# Reading the interface between a minibinder and Veg protein

The binder covers a patch of β-strands on Veg protein from Bacillota, together with a neighbouring loop and part of a helix. This surface mixes hydrophobic side chains with small polar groups, charged residues and accessible backbone.

Target sequence: MEKLKTIATIKRDIEDHVGQKVTLKANGGRKKILVNNGVIESTYPSIFVVRLETDTQRTVTYSYSDVLTKTVQLYFAV

Starting minibinder, 69 residues: KSKREIFPRMADNFIMKARFKSEKEIREMFRAQKRKFKRLGLEEYLEEFKRILRGFKGDSEEMEEVLRD

Here is the predicted structure of the unmutated complex.
Amino acid sequence: MEKLKTIATIKRDIEDHVGQKVTLKANGGRKKILVNNGVIESTYPSIFVVRLETDTQRTVTYSYSDVLTKTVQLYFAV
Amino acid sequence: KSKREIFPRMADNFIMKARFKSEKEIREMFRAQKRKFKRLGLEEYLEEFKRILRGFKGDSEEMEEVLRD
């Protein structure tokens, strides 16, 4: 994993994985880590949407800055 | 610019702006945005817009209140 992270590189990574499975880890400090599996459904200039596998009626919306700050962490399938 | 190109920018701008607004301000913004969708012929995107908002900040109770109106 490269050490240089920018909004542009994060956005490119996510755009390249549209339609692919992703694991989301919401890291809100020391309370708890919420892990969700989903699929990158759509991307927008500053935000992206993931459709959850556990409940396909649900999507979650995060910004690329949320990824930069590790408010949410994304892990793509190998 | 097509509707497919306009809608993503509108949704994106709304969400990024909403990050720094109070609940009352977001409700007002949402009402205005719905009217704008109607005027621009983007009503077919309203469901997608609501899904984006509902999922904003991980499906919070605050966003459900906003979307009720």
């Amino acid at each position: 994993m490269e050490k240089l992270k920018t909004i542009a590189t994060i956005k490119r990574d996510i755009e390249d994985h549209v339609g692919q499975k992703v694991t989301l880890k919401a890291n809100g400090g020391r309370k708890k880590i919420l892990v969700n599996n989903g699929v990158i459904e759509s991307t927008y200039p500053s935000i992206f949407v993931v459709r959850l596998e556990t409940d396909t009626q649900r999507t979650v919306t995060y910004s690329y800055s949320d990824v930069l700050t590790k408010t949410v962490q994304l892990y793509f399938a190998v | 610019k097509s509707k497919r190109e306009i809608f993503p920018r509108m949704a994106d701008n709304f969400i990024m702006k909403a990050r720094f607004k109070s609940e009352k301000e977001i409700r007002e913004m949402f009402r205005a945005q719905k009217r704008k969708f109607k005027r621009l012929g983007l009503e077919e995107y309203l469901e997608e817009f609501k899904r984006i908002l509902r999922g904003f900040k991980g499906d919070s109770e605050e966003m459900e209140e906003v979307l009720r109106d």

All structures here are computer models, and the effects on binding are predicted from them rather than measured. Each trial makes one mutation in the incumbent, the best design so far, and is judged against it.

## The target's T61 strand and Y44–S46 loop

Q: Is G55→Q predicted to be deleterious to binding of the target?

A: Yes, severely so. G55, in the binder's third helix, makes a backbone-to-backbone hydrogen bond with target T61. With glutamine there, the model finds no reliable way to dock the binder. Such a bond draws the main chains close together, which probably leaves little room for a side chain.

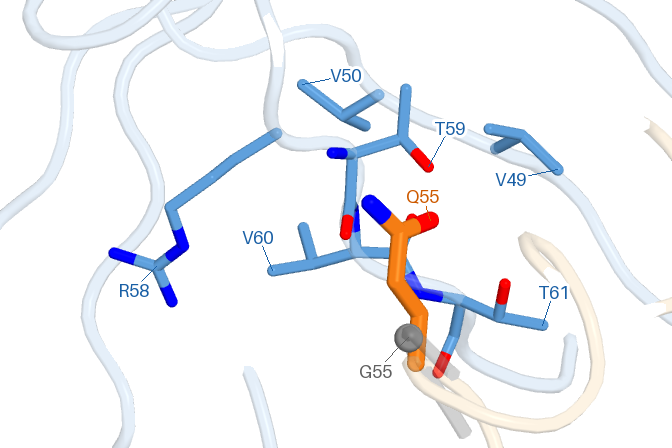
G55→Q laid onto the incumbent's pose, with the old residue in gray, the new in orange, and target residues including V49, T59 and T61 in blue. Throughout, dashed lines are the polar contacts of just the one model drawn; the description keeps to bonds found in a majority of the models.

Q: Does D12→E favour or disfavour binding in the model?

A: It strongly disfavours binding. D12, in the binder's first helix, rests against target P45 and S46, hydrogen bonding to S46 and to the backbone of both S46 and I47. The glutamate variant has no dependable bound arrangement. Since the charge is unchanged, the likely trouble is the extra methylene, which would carry the carboxylate past its partners.

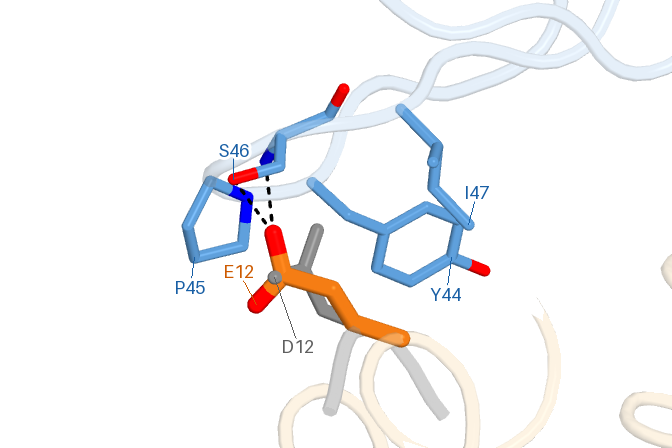
D12→E beside target Y44, P45, S46 and I47.

Q: Could D12→L cost the binder some of its grip on the target?

A: Yes, the predicted grip loosens greatly, and the binder's placement becomes uncertain. Leucine branches much as aspartate does, but it is bulkier and its side chain cannot hydrogen bond to target S46 or the nearby backbone. Together with the glutamate result, this suggests a site for something both short and polar.

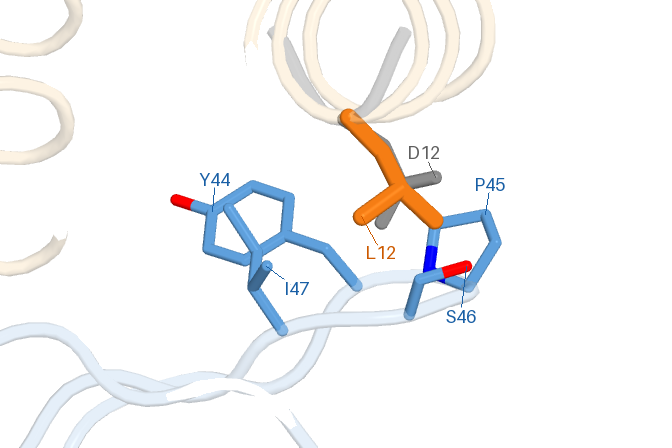
D12→L laid onto the incumbent's pose, near target P45, S46 and I47.

## The third helix across the strands

Q: Does I52→A strengthen the modelled binding?

A: No, it gets weaker. Binder I52 lies against target Y44 and T61, and its backbone hydrogen bonds to T61. Alanine keeps that bond but gives up the packing. Binder F7 and A11 now settle against Y44, apparently without making up for the larger hydrophobic side chain.

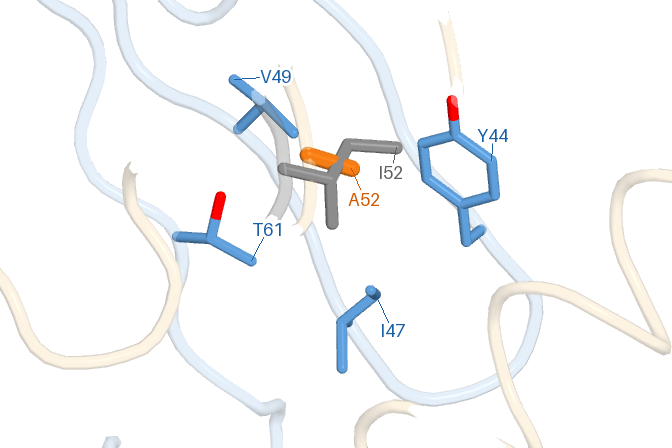
I52→A among target Y44, I47, V49 and T61.

Q: Does predicted binding rise after R51→Q in the binder?

A: No, it stays about flat. The binder's R51 sits near a target arginine that is also numbered R51. Glutamine removes this pairing of like charges, and both touches and hydrogen bonds to target T59. The contacts look more comfortable and do not explain the lack of a gain. The starting design remains the incumbent.

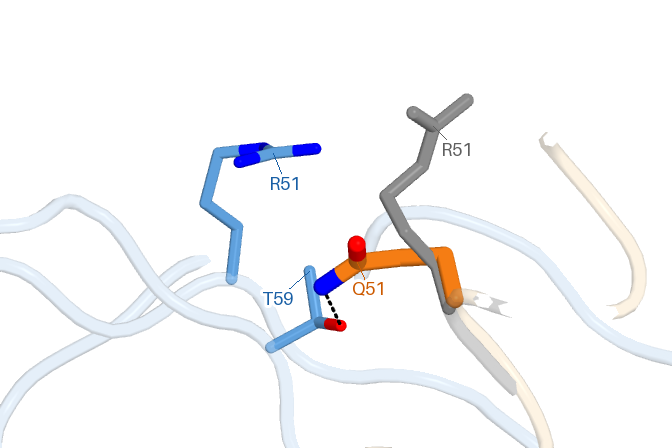
Binder R51→Q with target R51 and T59.

## The first helix along the target loop

Q: Is F7→D expected to be deleterious to binding?

A: Yes, highly deleterious. Binder F7 only grazes target Y44, yet with aspartate no convincing complex emerges. So light a contact hardly explains the loss. The phenylalanine may support the binder's own fold, or a charge may be poorly tolerated here.

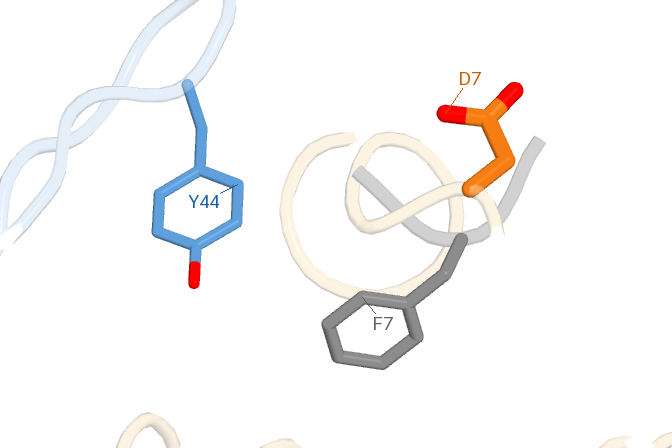
F7→D laid onto the incumbent's pose, near target Y44.

Q: Does P8→L favour or disfavour predicted binding?

A: It disfavours it. Binder P8 brushes target Y44 and P45, and leucine presses more fully against both, while binder D12 loses its hydrogen bond to the backbone of target I47. Leucine may shift how the helix sits on the loop, though the contacts do not establish the cause.

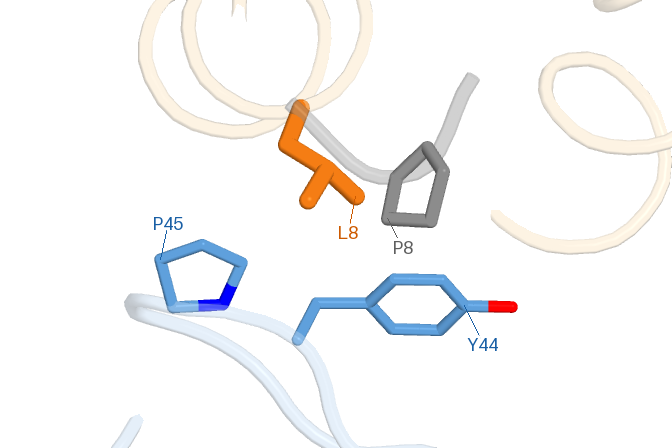
P8→L beside target Y44 and P45.

Q: Could R9→N cost the binder some of its grip?

A: No, the computed grip tightens. Binder R9 has no lasting contact with the target, and asparagine only skims target P45. Elsewhere, binder M16 gains contact with target S63, and binder K57 forms a main-chain hydrogen bond with the backbone of target T61. The benefit may therefore be indirect, through a small change in seating. R9→N is carried forward.

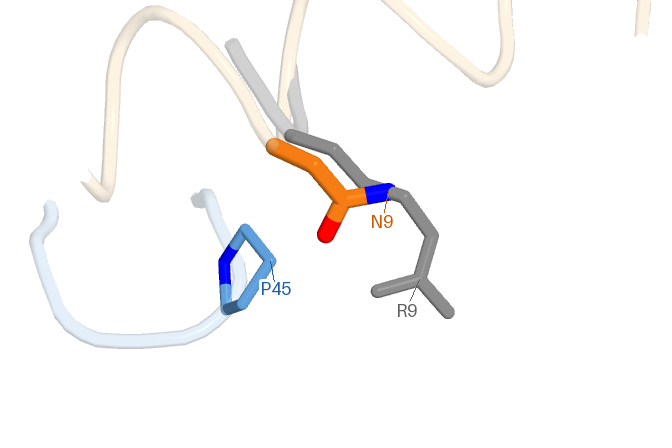
R9→N near target P45.

Q: Does D12→S strengthen binding to the target?

A: Yes, it is predicted to strengthen binding. Serine stays against target P45 and S46 and still hydrogen bonds to the S46 backbone. Aspartate's other hydrogen bonds disappear, as does the bond from binder K57 to target T61, so the gain comes despite lost contacts. A small, neutral hydroxyl plausibly costs less to withdraw from water than a carboxylate, while still being short and polar. D12→S joins R9→N in the incumbent.

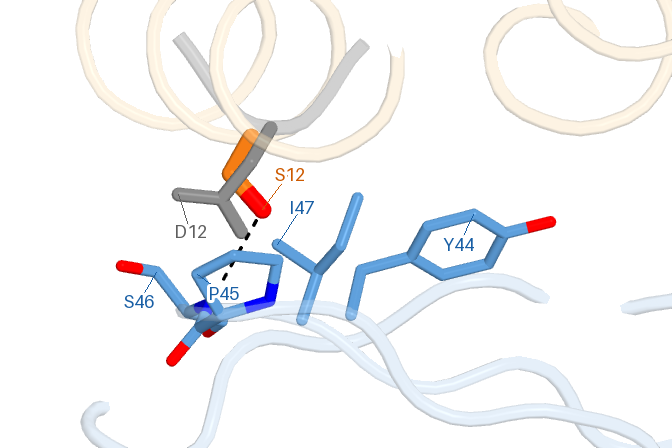
D12→S beside target Y44, P45, S46 and I47.

Q: Does modelled binding rise after M16→F?

A: No, it falls sharply. Binder M16 lies across target S46 and S63, whereas phenylalanine keeps no consistent contact with the target. Methionine's slender, flexible chain can probably follow this surface in a way that a rigid ring cannot, although both are hydrophobic.

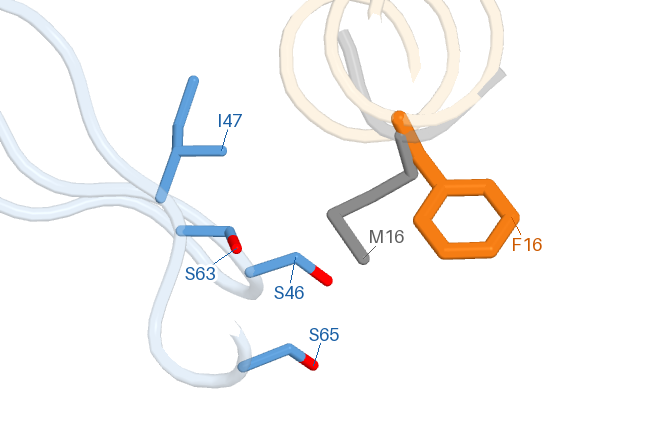
M16→F with target S46, I47, S63 and S65.

## The third helix at target Y44 and T61

Q: Is E48→D deleterious to binding in the model?

A: Yes, very much so. Binder E48 hydrogen bonds to target Y44, and the aspartate variant cannot be placed on the target with confidence. The charge is preserved, but the shorter side chain may fail to reach the tyrosine. Aspartate is also less favourable in a helix, which could contribute.

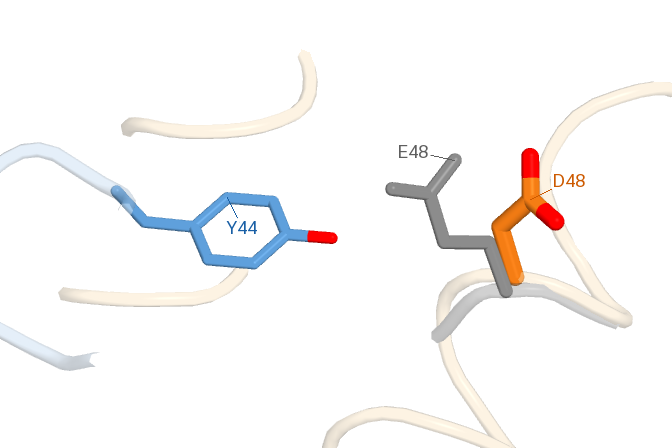
E48→D laid onto the incumbent's pose, near target Y44.

Q: Is G55→Y expected to favour or disfavour binding?

A: It heavily disfavours binding. The incumbent retains the backbone hydrogen bond between its G55 and target T61, but tyrosine leaves the docking unresolved. A large aromatic ring would presumably hold the helix away from the strand.

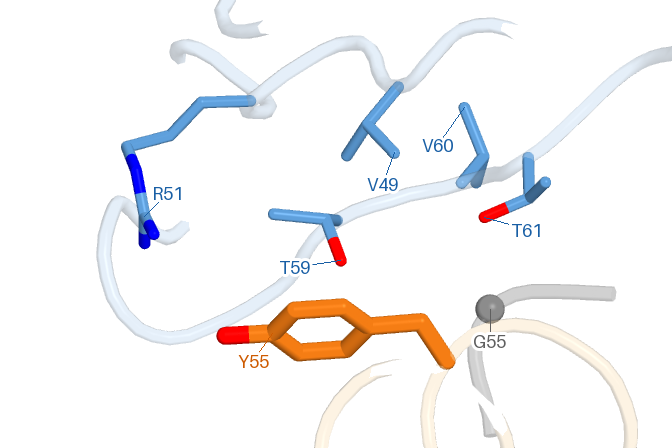
G55→Y with target V49, R51, T59, V60 and T61.

Q: Could I52→H loosen the binder's hold on the target?

A: Yes, the predicted hold becomes far weaker. In the incumbent, I52 nestles against target Y44 while its backbone bonds to target T61. Histidine yields no trustworthy bound structure. Its flat, polar ring seems a poor substitute for an aliphatic chain, and the earlier alanine result also points to a need for hydrophobic bulk.

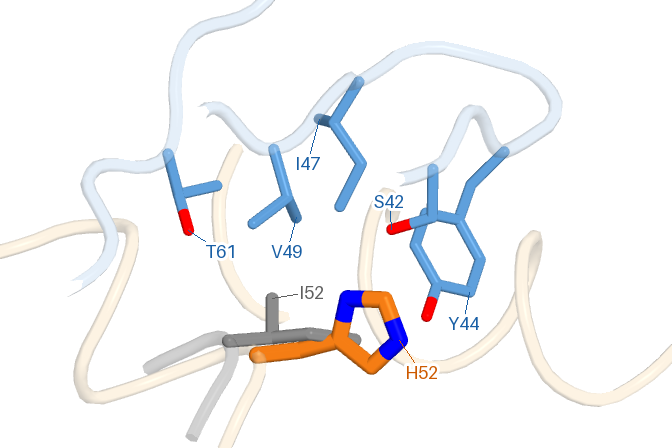
I52→H laid onto the incumbent's pose, among target Y44, I47, V49 and T61.

Q: Does G55→L strengthen the computed binding?

A: No, it gets much weaker. Glycine's close backbone contact with target T61 gives way to a complex with no well-defined geometry. Polar, aromatic and aliphatic replacements have now fared alike, suggesting that the obstacle is lack of space, whatever the side chain's chemistry.

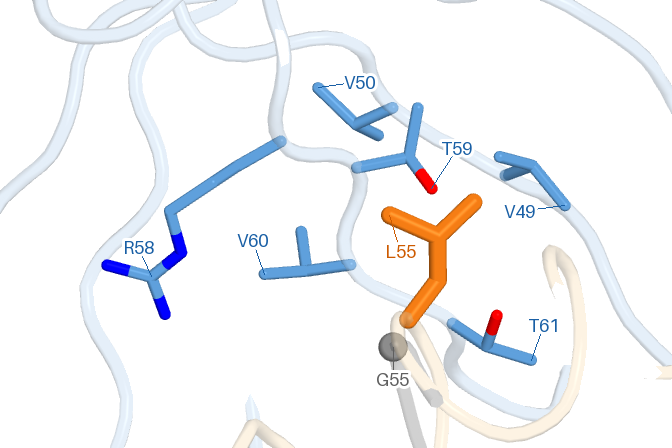
G55→L laid onto the incumbent's pose, near target V49, T59, V60 and T61.

## The first helix from target P45 to S65

Q: Does predicted binding rise after P8→E?

A: Yes, it rises. The incumbent's P8 rests on target P45, while glutamate lies against both Y44 and P45. Its methylenes may supply packing while its charged tip stays in water, and glutamate generally suits the start of a helix. Leucine reached the same residues and did worse, but it was tried before positions 9 and 12 changed, so the comparison is imperfect. P8→E is kept alongside R9→N and D12→S.

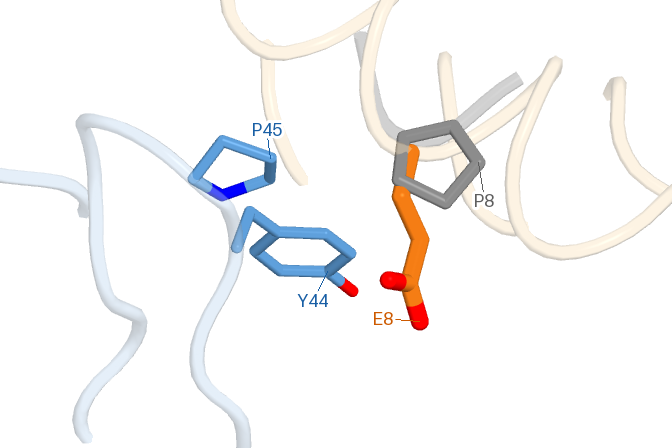
P8→E beside target Y44 and P45.

Q: Is M16→H predicted to be deleterious to binding?

A: Yes, markedly so. Histidine gives up methionine's packing against target S46 and S63 and makes only glancing contact with target S65. The binder's R51 also ceases to sit near the target's R51, hinting at a wider shift. Both rings tried at position 16 fare badly, which supports a preference for a flexible chain.

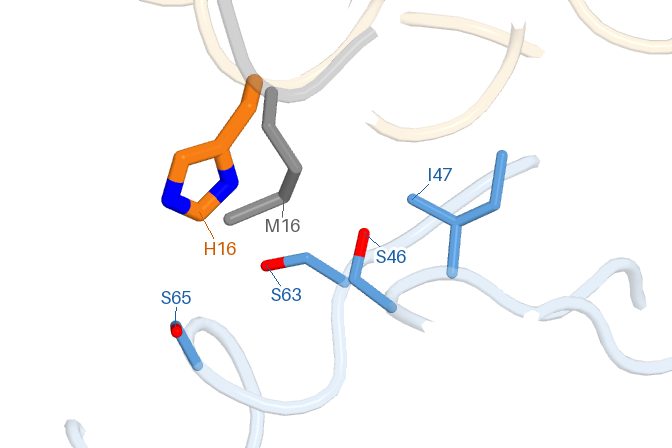
M16→H with target S46, I47, S63 and S65.

## The binder's N-terminus and the end of its third helix

Q: Does K1→M favour or disfavour binding in the model?

A: It does neither. Position 1 lies in a loop at the start of the binder, where neither lysine nor methionine makes sustained contact with the target. Removing the side-chain charge probably has little bearing on the interface, and the incumbent is unchanged.

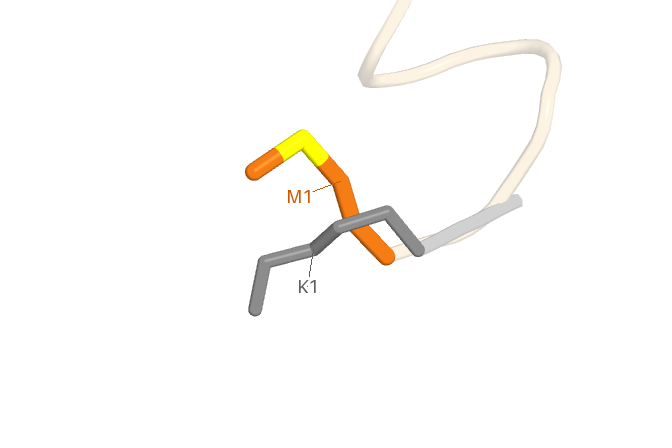
K1→M, with no target residue near enough to be drawn.

Q: Could F56→R cost the binder some of its grip?

A: No, the predicted grip stays much as before. Binder F56 leans on target T61, which arginine touches only lightly. That packing appears to contribute little, and the position accepts a drastic change in chemistry despite lying next to the sensitive G55. The mutation is not kept.

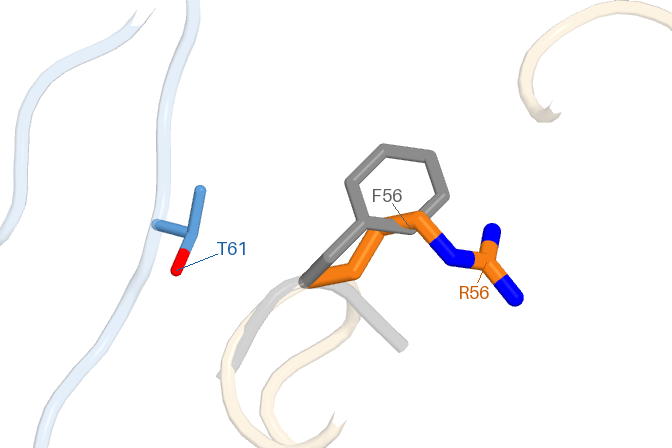
F56→R beside target T61.

## The interface as a whole

The best design carries P8→E, R9→N and D12→S. It is predicted to bind far better than the starting design, and its interface is modelled with confidence.

Final sequence: KSKREIFENMASNFIMKARFKSEKEIREMFRAQKRKFKRLGLEEYLEEFKRILRGFKGDSEEMEEVLRD

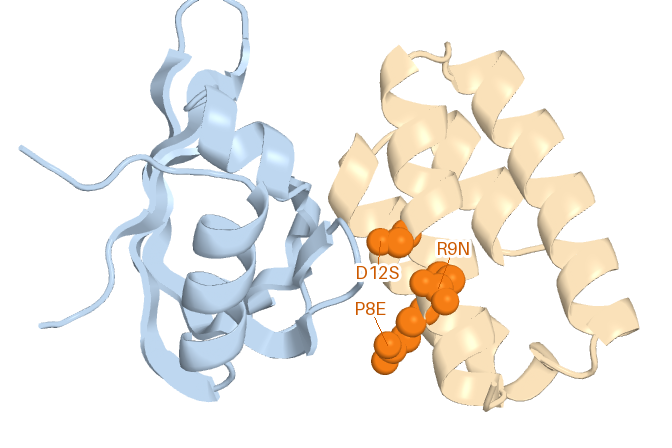
The whole final complex, with the target in pale blue, the binder in pale orange and the side chains that differ from the start as orange spheres.

Along the binder's third helix, the predictions favour glycine at 55 for a close backbone approach to target T61, a substantial aliphatic residue such as isoleucine at 52 against target Y44, and glutamate at 48 to hydrogen bond with that tyrosine. Binder R51 forms a salt bridge with target E41 in the final model, although positions 51 and 56 each tolerated the one replacement tried.

Along the first helix, they favour a small polar residue at 12, with serine the best of those tried, against target P45 and S46. They also favour glutamate at 8 beside target Y44 and P45, asparagine at 9, and flexible methionine at 16 across target S46 and S63. Binder I15 contacts target I47 and binder R19 forms a salt bridge with target D66, but neither was varied, so their importance is untested.

The predictions argue against bulk at 55, rings at 16, alanine or histidine at 52, aspartate at 7 or 48, leucine at 8, and longer or hydrophobic side chains at 12. Overall, they favour a binder that lies close to the target's strand and meets its loop with side chains of well-matched length and shape.